Scientist: The target is NrdH-redoxin: MSEDHEGVVVHWRPMCPYCMKLRVKLAFTRLRHTRVDIWRDPEAAAFVRSVADGKETVPTVTVAGRALVDPSLRQLRETIEAHAPHLLSRT

The starting antibody Fv, numbered sequentially along each chain, is: VH: QVQLVQSGAEVKKPGASVKVSCKASGYTFDLDLINWVRQAPGQGLEWMGWILPPNGYTNYAQKVQGRVTMTADTSTSTAYMDLRSLRSDDTAVYYCAREVFIDDVALQDVWGQGTTVTVSS VL: DIVMTQTPLSLSVTPGQPASISCKSSQSLLTTDGDHMLYWYLQKPGQPPQLLIYKASNRFSGVPDRFSGSGSGTDFTLKISRVEAEDVGIYYCMQAITDTLTFGQGTKVEIK

Predicted structure:
């Protein structure tokens, strides 16, 4: 399901403007992340439904075993600072 | 009323560039994608790419990758498609089309009137 | 890229008679959400394309109920129950299951 408990995983789908906006924001932070297209990954889609009230709400981001549904960059950074701060210090 | 109004016809020589504009009115020029689609004389529709205007995020068709740049100016609600190194087979009508989300459904519901670009020696 | 193949490429129809257009995709258009990301457009002579059907079977606002879409997976059909003179033009299917959109070749519908 999540590929890396400590890494940042972005669950997305094609033609999703909010997913595109997050991707651009993450590029400016240089935060390493992996991306999972839920439309091509039924297990990933089921995971998103399990944390988003039965819906395939994207973007949904996981880090340190936690799921953030449609997060702001601030929410994501705060979660990383609290639970996986080593991800913010990578070069 | 929602409208996309495109710039006028262009005649170009091979090797030149063309920049087509697409001005949006009647809605917020924001979360909607702008697609660019062209149609050579007597041929079908060919998708060229899209842009997300607020942040300039783009995706281009493989056939035109490296020769096309799509931009947007949110202050004037205008999208642009710049096609470089023109060839005779770029002769086509170029359309912009907005993609909008209605009830979480992505739709290309409004198209511009088209811009004829003719590339000839 | 996903290849979209339409058949026939041309139809000549007597007014009031049905028409049927097939669209096949090289890959499934079914999402994990249960939708089929297949769209139908009509391009009337001298006009830009206009949306008819979204997600395989849903008529867009203002589209007459004589137009219907069906199909699943890789096989899709647009039907016009009674063709009228205003239905003349080229019909295109399009997929949107990826961020790279592709159209079928088009089906020209004419009145006999």
């Amino acid at each position: 399901m999540s590929e890396d408990h400590e890494g940042v995983v972005v669950h997305w789908r094609p033609m999703c403007p909010y997913c595109m906006k997050l991707r651009v924001k993450l590029a400016f932070t240089r935060l390493r992340h992996t991306r999972v297209d839920i439309w091509r990954d039924p297990e990933a889609a089921a995971f998103v439904r399990s944390v988003a009230d039965g819906k395939e709400t994207v973007p949904t981001v996981t880090v340190a075993g936690r799921a953030l549904v449609d997060p702001s960059l601030r929410q994501l950074r705060e979660t990383i600072e609290a639970h996986a701060p080593h991800l913010l210090s990578r070069t | 009323q929602v409208q996309l109004v495109q710039s006028g016809a262009e005649v170009k020589k091979p090797g030149a560039s063309v920049k087509v504009s697409c001005k949006a009115s009647g809605y917020t020029f924001d979360l909607d994608l702008i697609n660019w689609v062209r149609q050579a004389p007597g041929q079908g529709l060919e998708w060229m790419g899209w842009i997300l205007p607020p942040n300039g995020y783009t995706n281009y068709a493989q056939k035109v990758q490296g020769r096309v740049t799509m931009t947007a100016d949110t202050s004037t609600s205008t999208a642009y498609m710049d096609l470089r190194s023109l060839r005779s087979d770029d002769t086509a009508v170029y359309y912009c089309a907005r993609e909008v989300f209605i009830d979480d459904v992505a739709l290309q519901d409004v198209w511009g009137q088209g811009t004829t670009v003719t590339v000839s020696s | 890229d996903i290849v979209m193949t339409q058949t026939p490429l041309s139809l000549s129809v007597t007014p009031g008679q049905p028409a049927s257009i097939s669209c096949k995709s090289s890959q499934s258009l079914l999402t994990t959400d249960g939708d089929h990301m297949l769209y139908w457009y009509l391009q009337k002579p001298g006009q830009p394309p206009q949306l008819l059907i979204y997600k395989a079977s849903n008529r867009f606002s203002g589209v007459p109920d004589r137009f219907s879409g069906s199909g699943s997976g890789t096989d899709f059909t647009l039907k016009i129950s009674r063709v009228e003179a205003e239905d003349v033009g080229i019909y295109y299917c399009m997929q949107a299951i990826t961020d790279t959109l592709t159209f079928g070749q088009g089906t020209k519908v004419e009145i006999k």

Colleague: All the structures and outcomes here come from computation, and none from experiment.

Scientist: What does light-chain T98E do?

Colleague: It ranks about the same, so the starting design stays as the baseline, the best design so far. This CDR-L3 threonine only grazes target P14, M15 and R40. Glutamate forms a salt bridge with R40, and light-chain T32 gains a hydrogen bond to the backbone of target I38, yet these bring no net advantage.

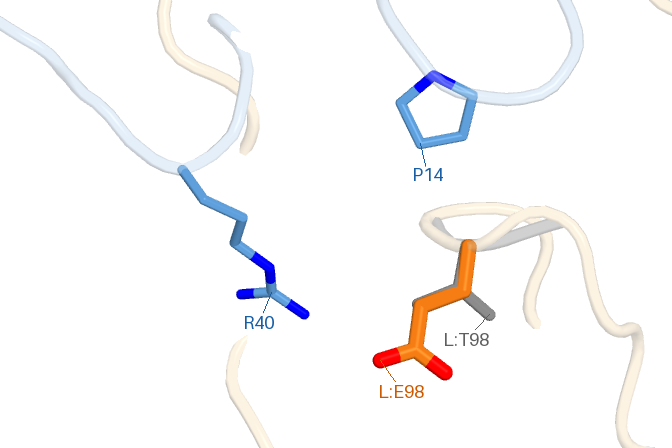
Light-chain T98E is shown with the old side chain in gray, the new one in orange, and target P14 and R40 in blue. The close-ups each come from a single predicted structure, whose polar contacts are dashed; the text counts only contacts that most of the models share.

Scientist: And heavy-chain P54I, in CDR-H2?

Colleague: That ranks far worse. The proline makes only glancing contact with target K21, but with isoleucine the antibody cannot be placed reliably on the target. So slight a contact hardly explains this; proline's restricted backbone may help shape the loop.

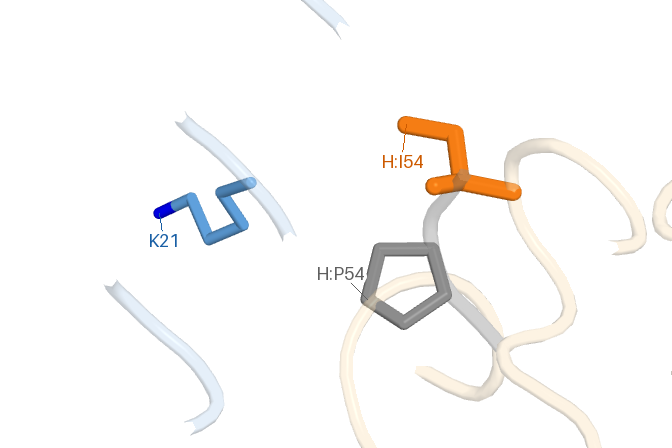
Heavy-chain P54I appears beside target K21.

Scientist: How does light-chain D33Y fare?

Colleague: The calculation strongly disfavors it. This CDR-L1 aspartate lies against target E56, bringing like charges together. Tyrosine removes the charge but yields no dependable model of the complex, perhaps because its ring is too large here.

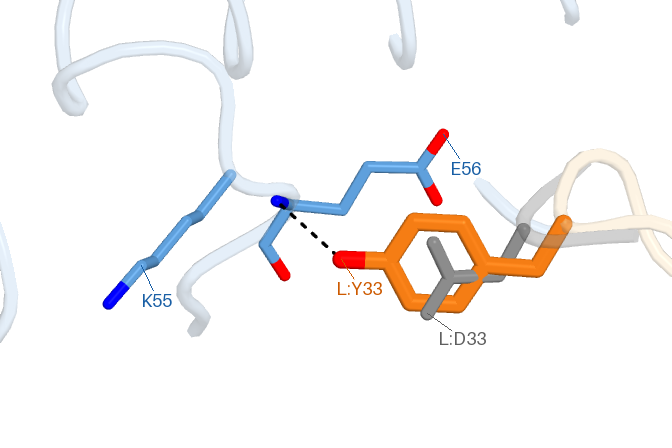
Light-chain D33Y is drawn with target K55 and E56.

Scientist: What about heavy-chain L31Y together with heavy-chain W50S?

Colleague: The pair ranks far worse. In the baseline, L31 in CDR-H1 rests on target P17, Y18 and K21, while W50 in CDR-H2 covers target M15 and M20. The variant's placement is uncertain. Crowding from tyrosine or lost nonpolar surface from serine could be responsible, and the effects can't be separated.

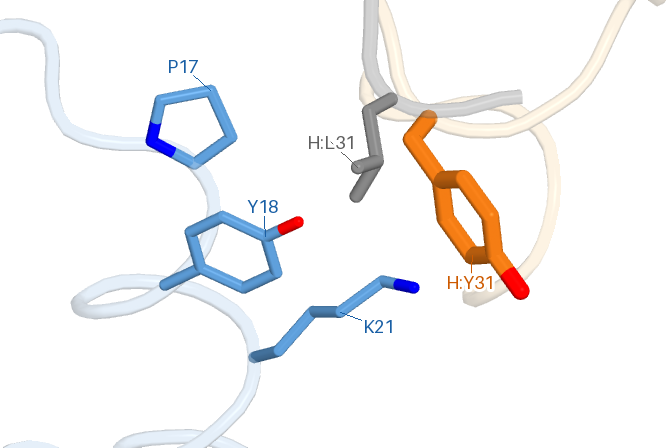
Heavy-chain L31Y is laid onto the baseline pose near target P17, Y18 and K21.

Scientist: What happens with heavy-chain Y57R?

Colleague: It is heavily disfavored. The CDR-H2 tyrosine lies along target M20, R23 and V24 on a helix, and hydrogen-bonds to R23. Arginine leaves no trustworthy arrangement to inspect, but it plausibly sacrifices the ring's packing while putting a positive charge beside the target's arginine.

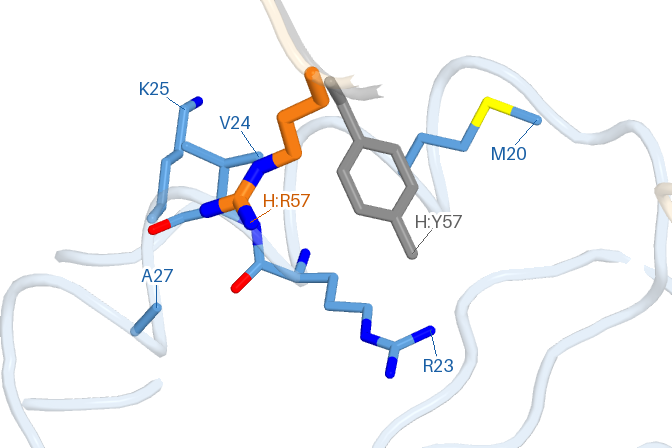
Heavy-chain Y57R is overlaid on the baseline pose with target M20, R23, V24, K25 and A27.

Scientist: Suppose heavy-chain L52N is combined with light-chain D33E.

Colleague: That variant ranks much worse, and its binding mode is unresolved. Heavy-chain L52 normally contacts target M20, a nonpolar partner that should suit leucine better than asparagine. On the light chain, glutamate would keep a negative charge near target E56. Either substitution might do the damage.

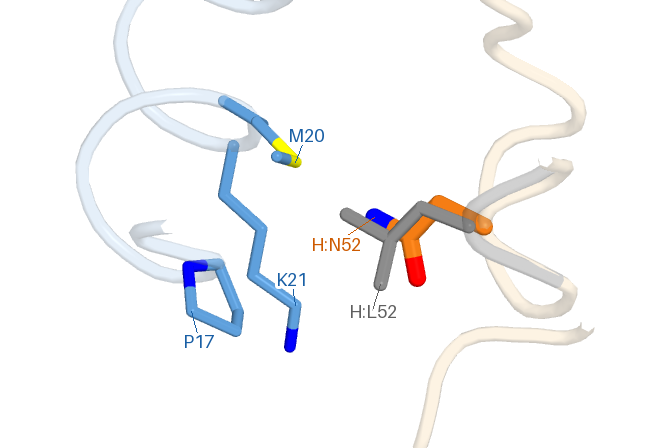
Heavy-chain L52N is placed on the baseline pose beside target P17, M20 and K21.

Scientist: And light-chain T32I with light-chain D99W?

Colleague: Together they rank far worse. T32 touches target W39 and A45 and hydrogen-bonds to target E56, while D99 touches target P14 and hydrogen-bonds to the backbone of target M15. No reliable complex emerges. Both substitutions replace small polar groups with larger hydrophobic ones, which probably costs those bonds, though neither can be blamed alone.

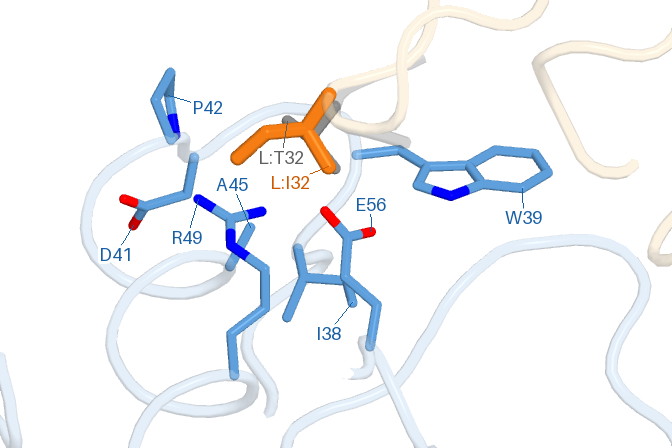
Light-chain T32I is set onto the baseline pose among target residues including W39, A45 and E56.

Scientist: How does heavy-chain P54Y compare with the baseline?

Colleague: It ranks far worse. Where proline brushed target K21, tyrosine leaves the interface undefined. With both a branched and an aromatic replacement disfavored, I infer that this spot needs proline's backbone geometry, its compactness, or both.

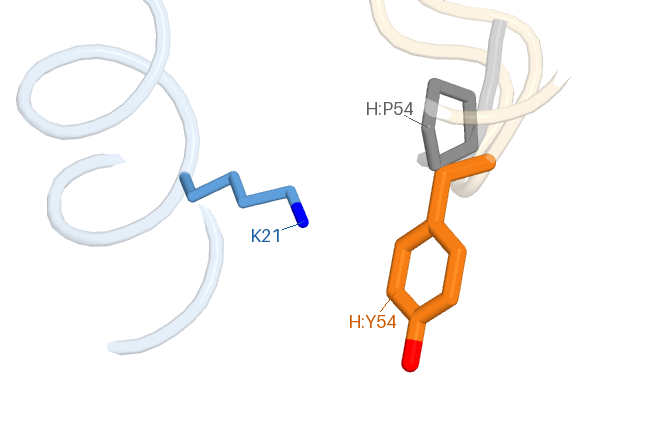
Heavy-chain P54Y is superimposed on the baseline pose near target K21.

Scientist: What does light-chain T31F give?

Colleague: A much worse ranking. This CDR-L1 threonine sits against target W39. Phenylalanine can stack with tryptophan in principle, but here the prediction settles on no convincing arrangement, possibly for lack of room.

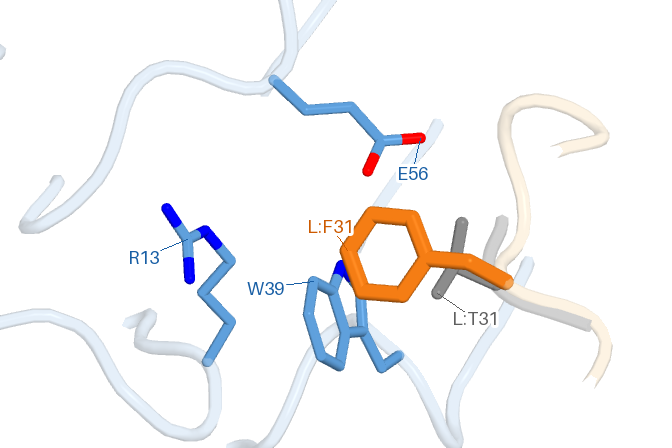
Light-chain T31F is laid onto the baseline pose with target R13, W39 and E56.

Scientist: What about light-chain D33N?

Colleague: It ranks better and becomes the baseline. Aspartate pressed against the like charge of target E56, whereas asparagine only skims target E56 and W39. Light-chain Q27 gains a hydrogen bond to target R40, and light-chain T32 one to the backbone of target I38, although heavy-chain F101 loses contact with target P17. Relief of repulsion is the likely benefit, and the tyrosine result suggests that the neutral replacement must also stay small.

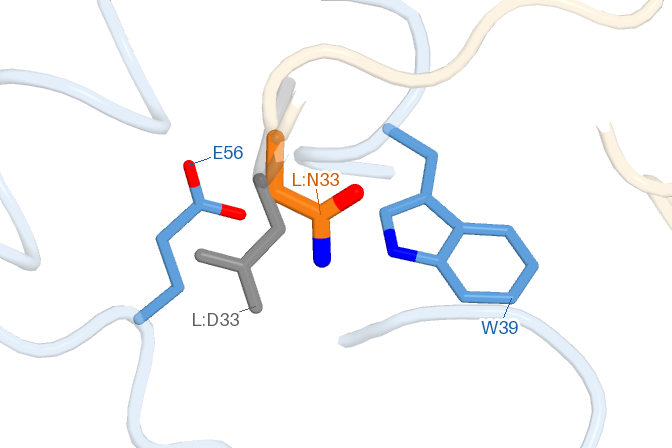
Light-chain D33N appears with target W39 and E56.

Scientist: With that in place, what does light-chain H36N do?

Colleague: The ranking is essentially unchanged, so it isn't kept. Neither histidine nor asparagine at this CDR-L1 position has lasting contact with the target. Elsewhere, light-chain T32 trades target A45 for R40, and heavy-chain Y57 loses its packing against target R23.

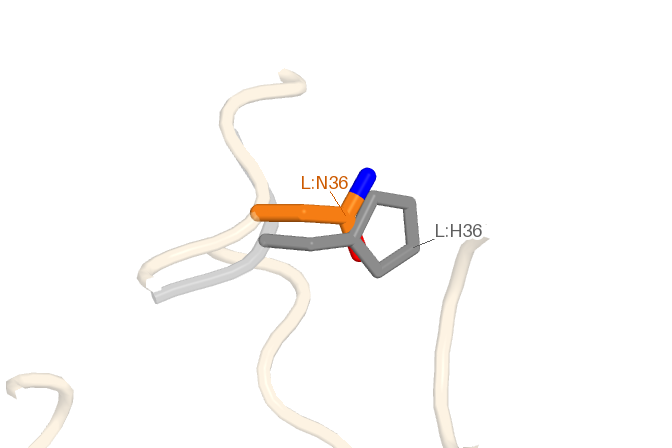
Light-chain H36N is shown with no target residue near enough to draw.

Scientist: And heavy-chain Q108M, in CDR-H3?

Colleague: The calculation favors it, and it joins light-chain D33N in the baseline. Neither glutamine nor methionine steadily touches the target. Heavy-chain F101 regains target P17, while heavy-chain L33 loses target M15, and light-chain T32 loses contact with target P42 and its bond to the target I38 backbone. These shifts don't clearly explain the gain, which may be an indirect effect on the loop.

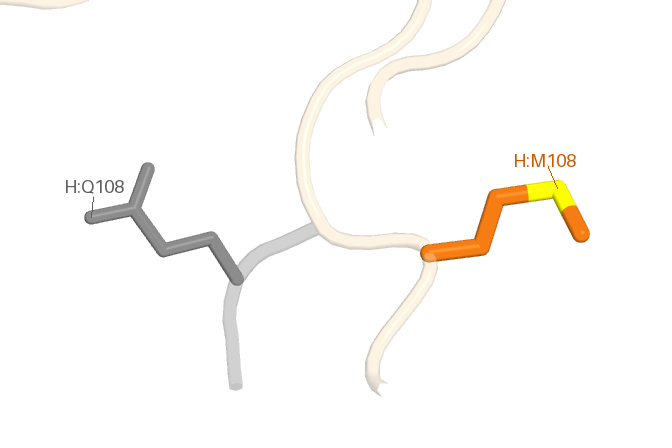
Heavy-chain Q108M is shown with the old binder laid onto the new pose and no target residue close enough to draw.

Scientist: How do light-chain T31R and light-chain I97Y fare together?

Colleague: They are strongly disfavored. Both original residues lean on target W39, from CDR-L1 and CDR-L3 respectively, and the variant has no well-defined placement. The larger side chains may overcrowd the tryptophan, but their individual effects are unknown.

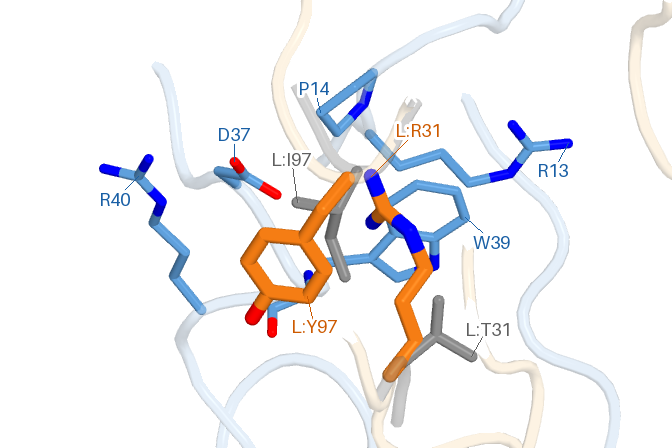
Light-chain T31R and I97Y are overlaid on the baseline pose with target R13, P14, D37, W39 and R40.

Scientist: What happens with light-chain T31V?

Colleague: It ranks about level with the baseline, so threonine stays. Valine, nearly the same shape, keeps the contact with target W39. Light-chain I97 loses that tryptophan, while light-chain T32 recovers target P42 and the bond to the target I38 backbone. Set beside phenylalanine, this suggests that size matters more than the hydroxyl at light-chain position 31.

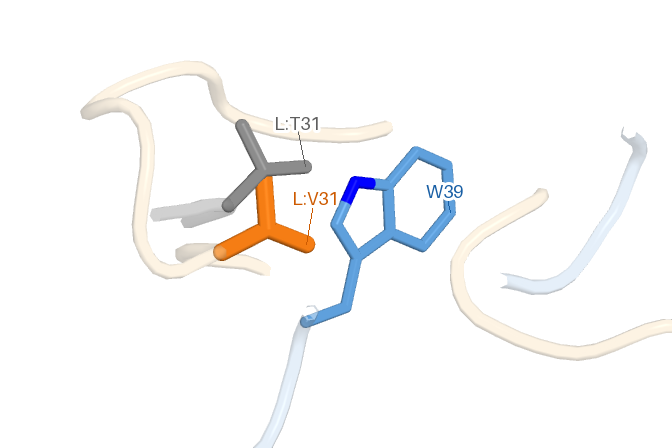
Light-chain T31V is drawn beside target W39.

Scientist: And light-chain T32M with light-chain I97W?

Colleague: That combination ranks far worse. Both original residues contact target W39, and T32 also meets target A45 and hydrogen-bonds to target E56. The new complex is too uncertain to read. Methionine lacks the hydroxyl for that bond and tryptophan adds considerable bulk, so either could contribute.

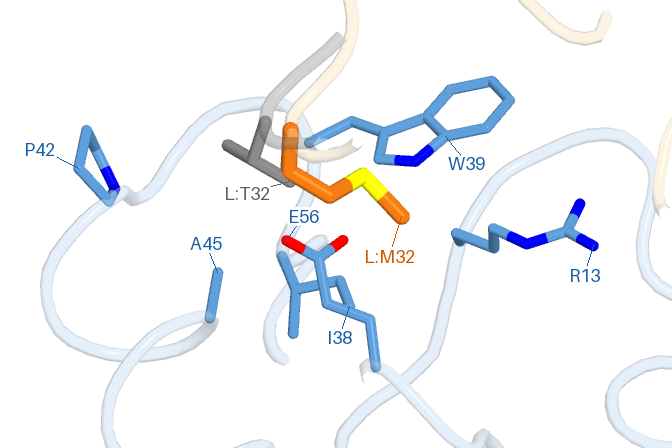
Light-chain T32M is placed on the baseline pose among target residues including W39, A45 and E56.

Scientist: What does light-chain N33D do in this background?

Colleague: It ranks worse, and asparagine is retained. Light contact with target E56 gives way to close packing between like charges again. This reversal supports the inference that a negative charge is a liability here.

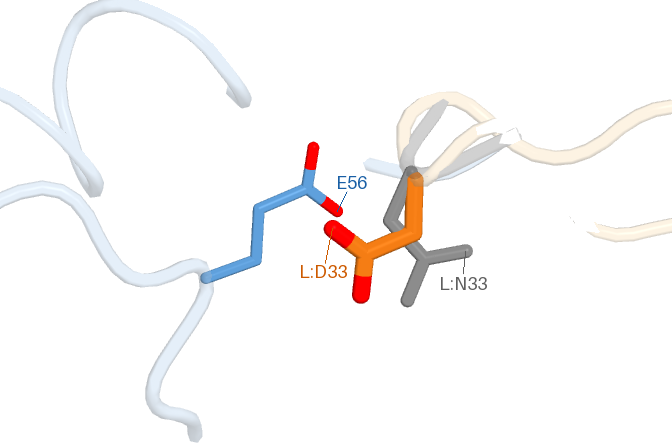
Light-chain N33D appears next to target E56.

Scientist: How about heavy-chain D103G with heavy-chain A106Y?

Colleague: The pair ranks better, and both enter the baseline. Neither original CDR-H3 residue has a persistent target contact, nor does the glycine, but the tyrosine reaches target M15 and P17. Heavy-chain D30 regains a salt bridge with target K21, heavy-chain W50 regains target M15, and heavy-chain D104 adds a backbone hydrogen bond to target R13. Meanwhile heavy-chain L31 loses target K21, and heavy-chain F101 loses target M15. The ring plausibly covers nonpolar surface that alanine cannot reach, and glycine may let the loop adjust, but the credit belongs to the pair.

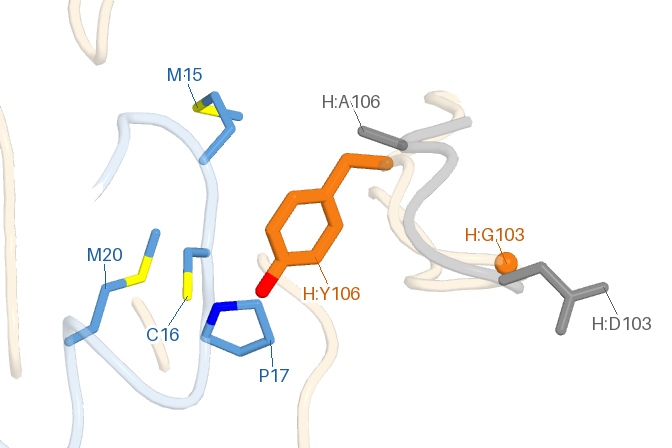
Heavy-chain A106Y and D103G are shown with target M15, C16, P17 and M20.

Scientist: What does heavy-chain L31E do?

Colleague: It ranks far worse and isn't kept. Leucine's packing against target P17 and Y18 is exchanged for a salt bridge with target K21, while heavy-chain D30 loses its own bridge to that lysine. Heavy-chain F101 also loses target P17, and heavy-chain D104 its bond to target R13. New contacts from heavy-chain Y106 to target C16, and from light-chain T32 to target I38 and R40, don't compensate. Glutamate seems to give up useful nonpolar contact merely to take over its neighbor's partner.

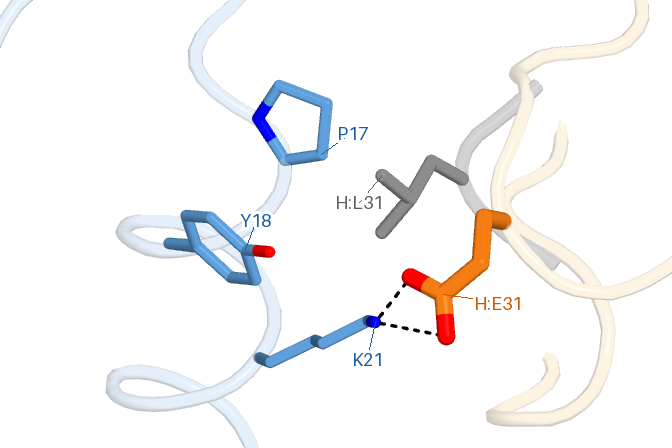
Heavy-chain L31E is drawn with target P17, Y18 and K21.

Scientist: Which design ranks best overall?

Colleague: The one carrying light-chain D33N and heavy-chain D103G, A106Y and Q108M. It ranks far better than the start, and its interface is predicted with confidence.

Its sequence is: VH: QVQLVQSGAEVKKPGASVKVSCKASGYTFDLDLINWVRQAPGQGLEWMGWILPPNGYTNYAQKVQGRVTMTADTSTSTAYMDLRSLRSDDTAVYYCAREVFIGDVYLMDVWGQGTTVTVSS VL: DIVMTQTPLSLSVTPGQPASISCKSSQSLLTTNGDHMLYWYLQKPGQPPQLLIYKASNRFSGVPDRFSGSGSGTDFTLKISRVEAEDVGIYYCMQAITDTLTFGQGTKVEIK

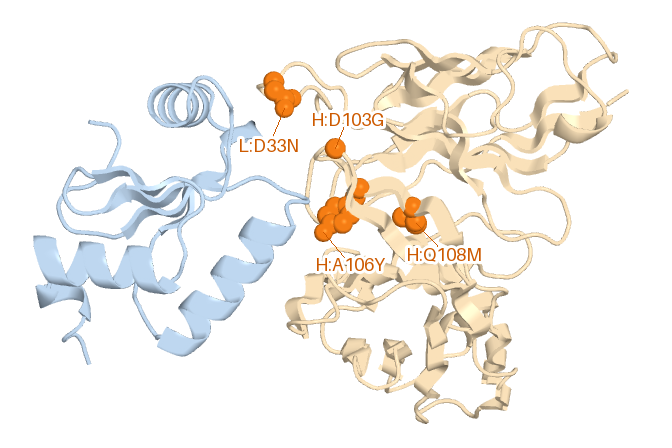
The whole final complex shows the target in pale blue and the binder in pale orange, with side chains that differ from the start as orange spheres.

Scientist: So what does this target want from a binder?

Colleague: The predictions favor nonpolar and aromatic cover over target M15, P17, Y18 and M20, supplied by heavy-chain L31, L33, W50, L52, Y57, F101 and Y106, with light-chain L101. Polar links accompany it: heavy-chain D30 to target K21, heavy-chain Y57 to target R23, heavy-chain D104 to target R13, and light-chain D99 to the target M15 backbone. In heavy-chain CDR-H3, they favor Y106 together with G103, and also M108, although only the tyrosine steadily touches the target.

Around target W39, they favor modest side chains: threonine or valine at light-chain 31, alongside light-chain T32, M37 and I97. Near target E56, the preferred arrangement is a hydrogen bond from light-chain T32 and a small, neutral asparagine at light-chain 33.

They disfavor extra bulk around target W39, a negative charge or large ring beside target E56, and the larger replacements for heavy-chain P54. They also disfavor trading the packing of heavy-chain L31 or Y57 for a charged side chain, even when, as at position 31, a salt bridge forms.